Designing a minibinder against spermidine/spermine N1-acetyltransferase family member 2b

The target is spermidine/spermine N1-acetyltransferase family member 2b, from Percomorphaceae.

Target sequence: VMNFAIRLATKADFKDIWRLLRVSLMDSQTILQHHGFKQNPCFECFVAVVPDEHKSKEGFTTVGCALYFDMYDTWKGQSVYLDHFYVMPEFRGFGIGKALLSNVAKEGAWLQLNVVDWNTPSLDFFAARGAQDITVKEGWHVIHFDGQNLDRLANETRQN

Starting minibinder: MELAKSLLRRMNSKNPEERKKFVEEAVEEFDRWLDDIDDDDDDDNEILFAIVVVKYLIENYLQ

The structures and binding effects described here may be plausible, but all are computed and none is measured.

The first step makes the binder edits N45->S and N60->K, and the design is predicted to bind better. N45, on the binder's third helix, hydrogen-bonds to the backbone of target P41 and F43. The shorter serine keeps the bond to F43 and still rests against target C42, while position 60 has no lasting contact in either form. Neither edit can be credited alone, and both enter the baseline.

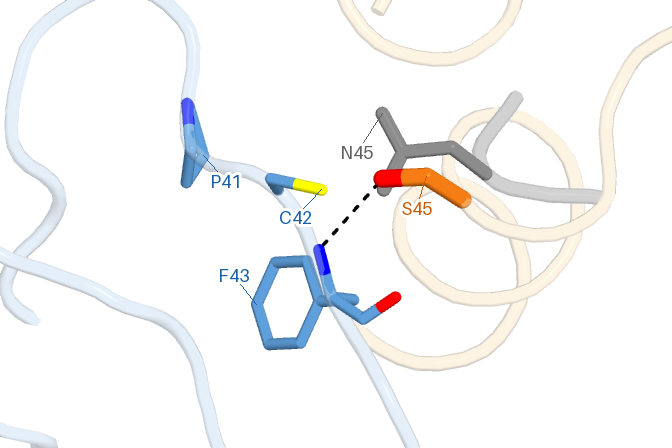
N45->S beside target P41, C42 and F43, with the old side chain in gray, the new one in orange and target residues in blue. The close-ups each come from a single predicted structure, whose polar contacts are dashed; the text goes by what most predictions agree on, which may be fewer bonds.

Next, E59->Q leaves predicted binding about the same. Both side chains lie against target L25, which suggests that this contact does not need the charge. The baseline keeps E59.

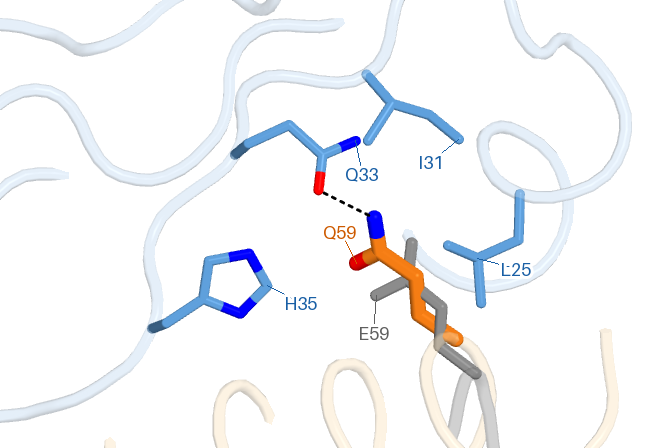
E59->Q with target L25, I31, Q33 and H35.

With F49->M and Y56->E, the design performs on a par with the baseline in silico. Methionine retains the ring's contacts with target P41 and F43 but gives up F37. E56 forms a salt bridge with target K38, yet also sits near the like charge of target D83. Gains and losses may cancel, and neither edit is kept.

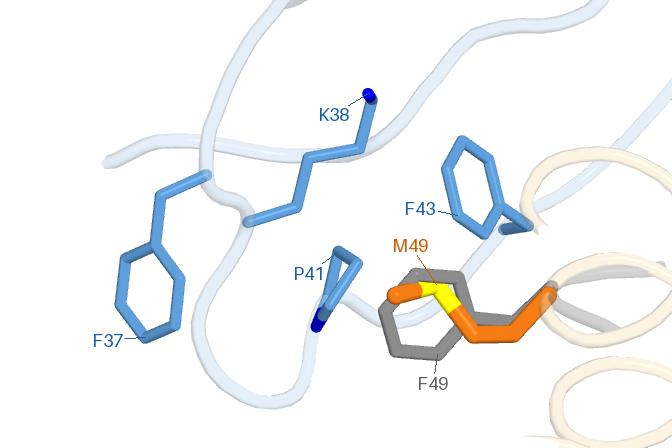
F49->M with target F37, K38, P41 and F43.

D35->E, on the binder's second helix, is computed to be neutral. The longer acid preserves the salt bridge to target K15 and adds some packing against it, with no evident benefit. D35 stays.

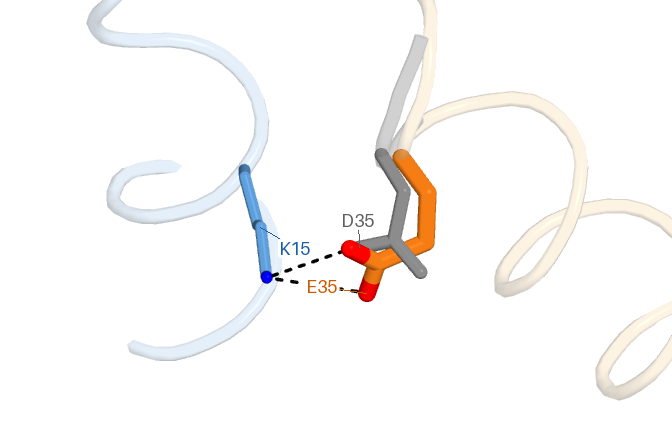
D35->E next to target K15.

The following step tries I47->L, and the modelled interface deteriorates. Both isomers touch target K11 and F14, so the contacts do not explain the loss. Isoleucine's branching may simply fit better here, and it is retained.

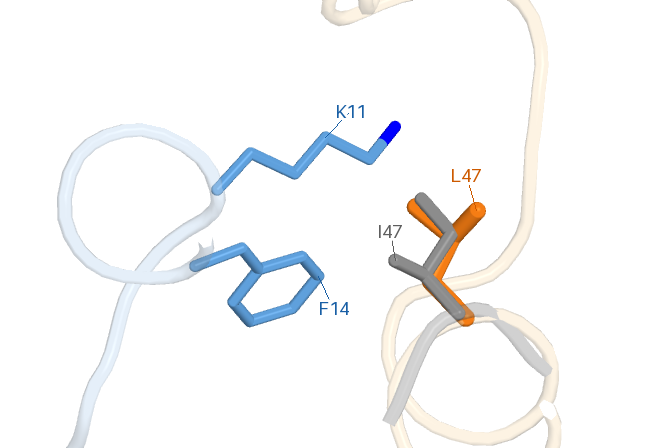
I47->L with target K11 and F14.

Together, D38->I, D44->E, L48->Y and I51->V are predicted to bind far worse. The variant has no reliable placement on the target, so only the old contacts can guide interpretation. Binder L48 nestles among target F14, I17, F43, E44 and C45, where a bulky tyrosine might not fit. Binder D44 pairs with target K11, I51 meets target F14 and W18, and D38 is peripheral. Blame cannot be assigned, and the set is dropped.

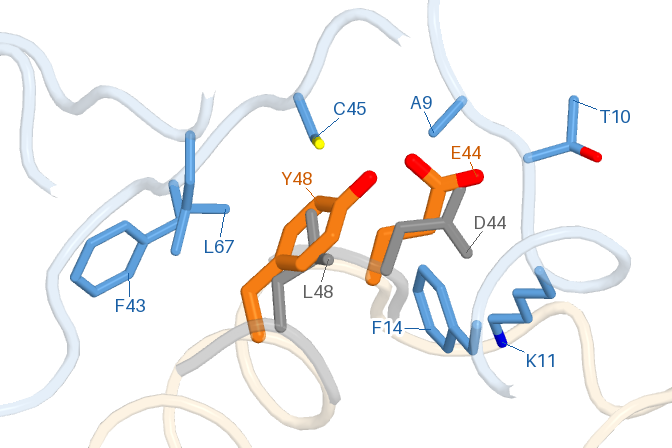
L48->Y and D44->E with target A9, T10, K11, F14, F43, C45 and L67.

The combination M1->I, F30->Y, F49->Y and V54->T underperforms by a wide margin in silico, again without a dependable pose. In the baseline, F30 and V54 lean on target W18, F49 meets target F37, P41 and F43, and M1 touches target N40 and P41. Adding hydroxyl groups at largely nonpolar contacts could be costly, although no edit is tested separately. None is adopted.

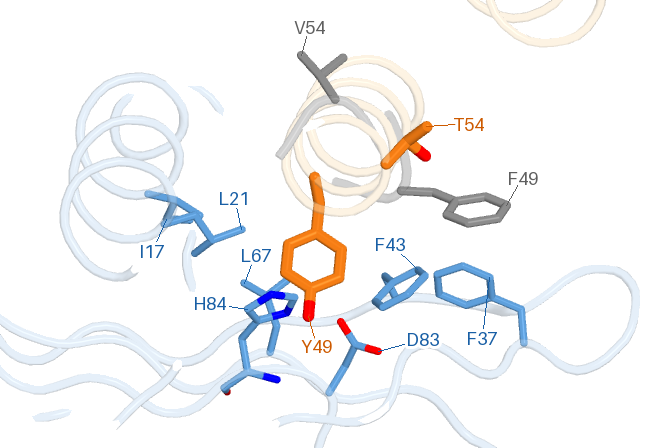
F49->Y and V54->T, laid onto the earlier design's pose, with target I17, L21, F37, F43, L67, D83 and H84.

The single edit K55->I is expected to enhance affinity greatly. The lysine lies against target L21 and L25 and hydrogen-bonds to H84. Isoleucine gives up that bond, keeps both leucines and adds target W18 and R22, while binder V27 also comes into contact with W18. The likely reason is that a branched hydrocarbon suits this greasy face of the target helix better than a charged group that is costly to take out of water. I55 joins the baseline.

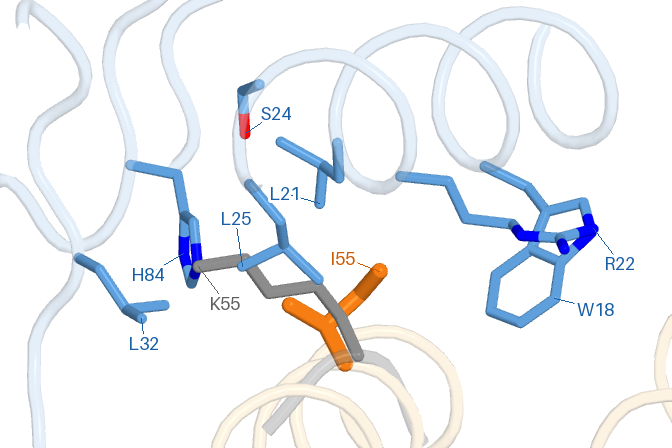
K55->I with target W18, L21, R22, S24, L25, L32 and H84.

The next set, D38->L, S45->D, L48->N and Y56->K, is computed to be strongly unfavorable. No trustworthy complex emerges. Positions 38 and 56 have little contact to lose, whereas L48->N makes a central hydrophobic residue polar and S45->D puts a charge where serine bonds to the target backbone. Those two are plausible but unproven causes, and the baseline stands.

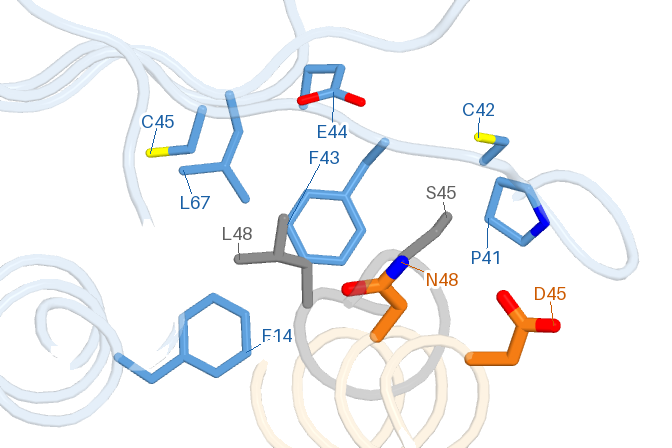
L48->N and S45->D with target F14, P41, C42, F43, E44, C45 and L67.

Pairing D35->W with S45->D is expected to reduce affinity. Tryptophan can lie against target K15 but cannot replace the salt bridge. D45 loses the serine's hydrogen bonds to the backbone of target P41 and F43 and approaches the negative charge of target E44. Binder D40, D42 and I47 also let go of target K11. Either edit could be responsible, and both are discarded.

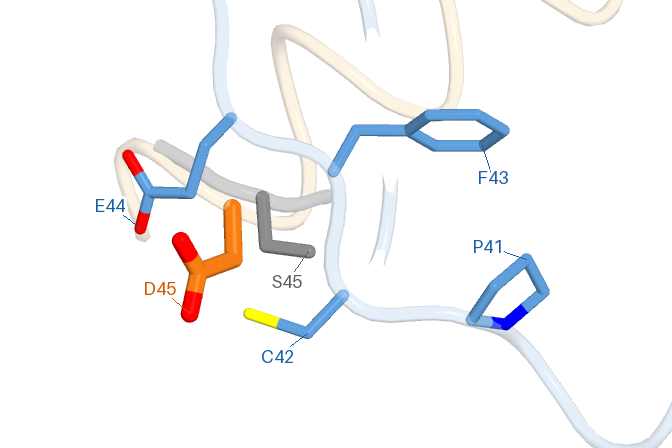
S45->D with target P41, C42, F43 and E44.

After L48->M and F49->W, the design underperforms in silico. M48 keeps target F14 and F43 but trades E44 and C45 for L67, while W49 has the same partners as the phenylalanine. Binder S45, untouched itself, loses its backbone hydrogen bonds and its contact with target C42. The longer and bulkier side chains may be displacing the start of the third helix. L48 and F49 remain.

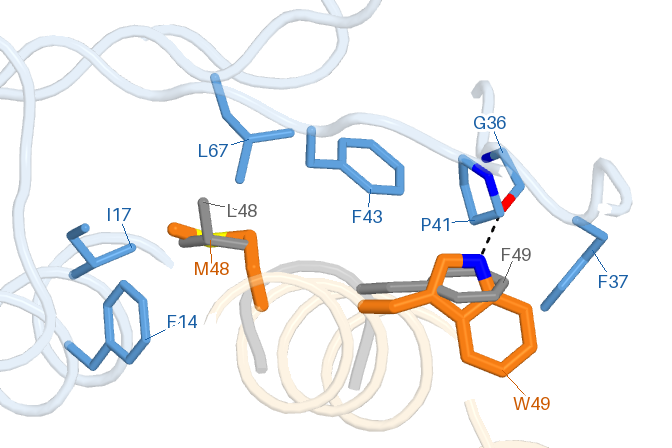
L48->M and F49->W with target F14, I17, G36, F37, P41, F43 and L67.

D31->E makes no appreciable difference to predicted affinity. Glutamate keeps the hydrogen bond to target W18, adds packing on that residue and reaches target R22 for a salt bridge, while binder D40 loses a backbone hydrogen bond to target K11. Extra contacts do not guarantee a gain, and D31 is retained.

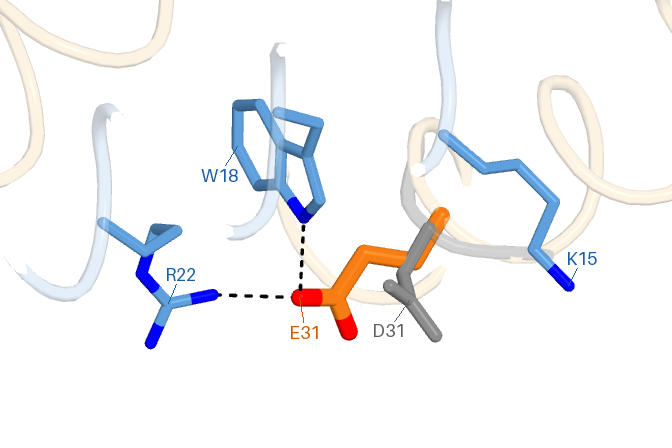
D31->E with target K15, W18 and R22.

When E2->S, K5->E, R32->K and V52->A are made together, the modelled interface improves. Positions 2 and 32 have no persistent target contact, and E5 only grazes the target where K5 hydrogen-bonds to its N40. V52 meets target F43, L67 and H84, whereas alanine meets F37 and F43. Binder L48 now reaches target L67, I55 reaches H84 and I37 reaches F14. A smaller residue at 52 may let the helix settle closer, but its effect is not isolated. All four edits pass into the baseline.

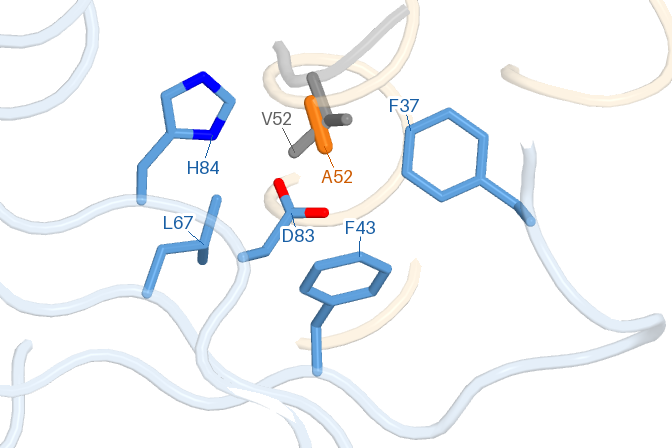
V52->A with target F37, F43, L67, D83 and H84.

In the binder's acidic loop, D43->S has essentially no computed effect. The aspartate only brushes target K11, and serine makes no stable contact. Binder D44 loses its salt bridge to K11 and I37 its contact with target F14, apparently at little cost. The edit is not taken up.

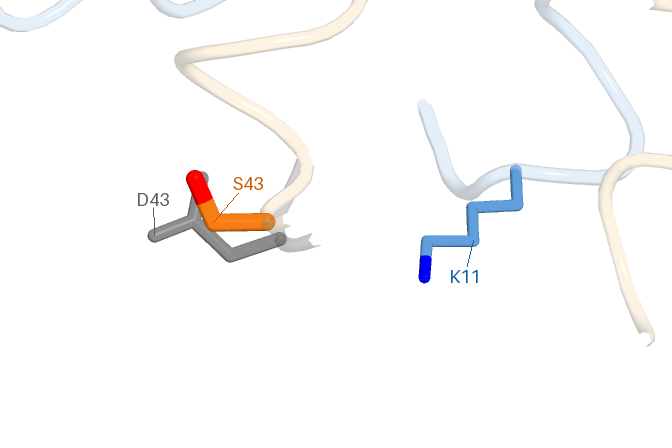
D43->S near target K11.

With L48->F, I55->T, I58->P and E59->I, the modelled interface deteriorates severely, and the binder cannot be placed with confidence. The edits enlarge the closely surrounded L48, make I55 smaller and more polar, and remove the hydrogen bond from E59 to target Q33. Proline may also break the helix where I58 covers target W18 and L25. Any of these could contribute, and the baseline is unchanged.

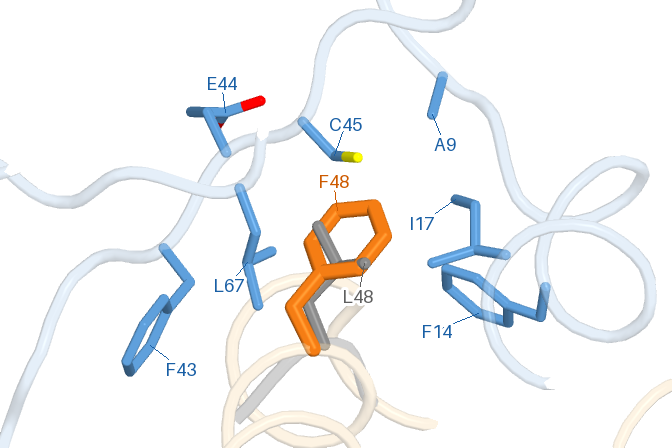
L48->F with target A9, F14, I17, F43, E44, C45 and L67.

D31->E returns alongside I37->P, and the pair is predicted to bind worse. E31 exchanges a salt bridge with target K15 for one with R22 and keeps its bond to W18. Proline loses the contacts that I37 makes with target K11 and F14, and binder D44 and I47 also part from K11. Since D31->E was neutral on an earlier baseline, suspicion falls on the proline. The pair is set aside.

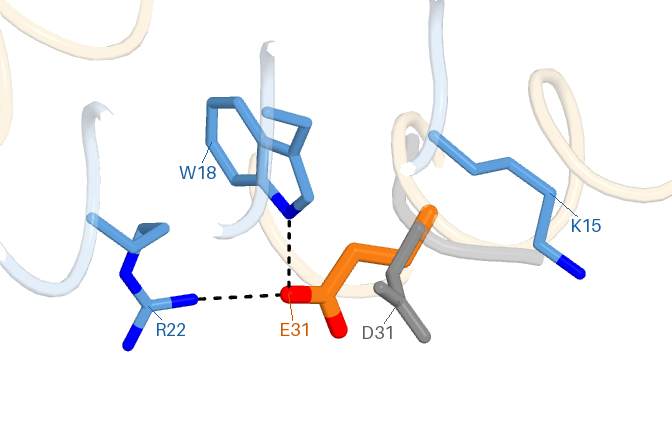
D31->E, made together with I37->P, shown with target K15, W18 and R22.

D31->E alone on the current baseline performs about the same in silico, and is not kept. It again swaps target K15 for R22, and binder V27 again loses target W18. This points to I37->P as the cause of the preceding loss, probably through missing packing or an altered loop shape.

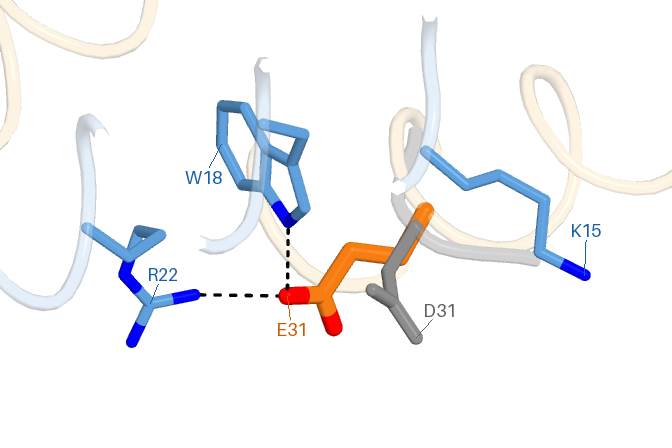
D31->E on its own, with target K15, W18 and R22.

The best design overall carries E2->S, K5->E, R32->K, N45->S, V52->A, K55->I and N60->K. It is predicted to bind far better than the starting design, with a confidently modelled interface.

Final sequence: MSLAESLLRRMNSKNPEERKKFVEEAVEEFDKWLDDIDDDDDDDSEILFAIAVVIYLIEKYLQ

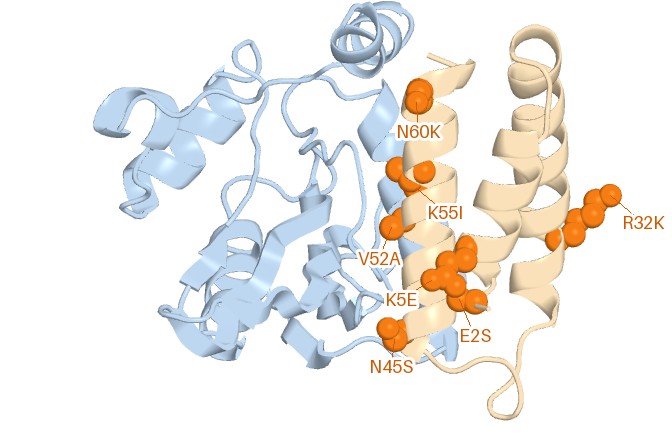
The final complex, with the target in pale blue, the binder in pale orange and side chains that differ from the start as orange spheres.

The predictions favor a binder whose third helix presents a well-fitted hydrophobic face. The clearest preference is for isoleucine over lysine at binder position 55, against target W18, L21, R22 and L25. Binder V27, F30, L34, I51, V54 and I58 add nonpolar cover around W18. Target K11 and F14 are best met by isoleucines at binder positions 37 and 47. Around target F43, the favored arrangement is leucine at 48, phenylalanine at 49, alanine at 52 and a small, neutral hydrogen-bonding residue at 45, although these positions were only edited in combinations.

At the rim, binder D31, D35 and D44 complement target K15 and K11, but lengthening the acids at 31 and 35 brings no predicted gain, and the charges at 43 and 59 appear dispensable. The predictions argue against leucine at 47 and proline at 37. More tentatively, they discourage an acid at 45 beside target E44, bulkier or polar residues at 48, hydroxyl groups on the hydrophobic face and proline within the third helix.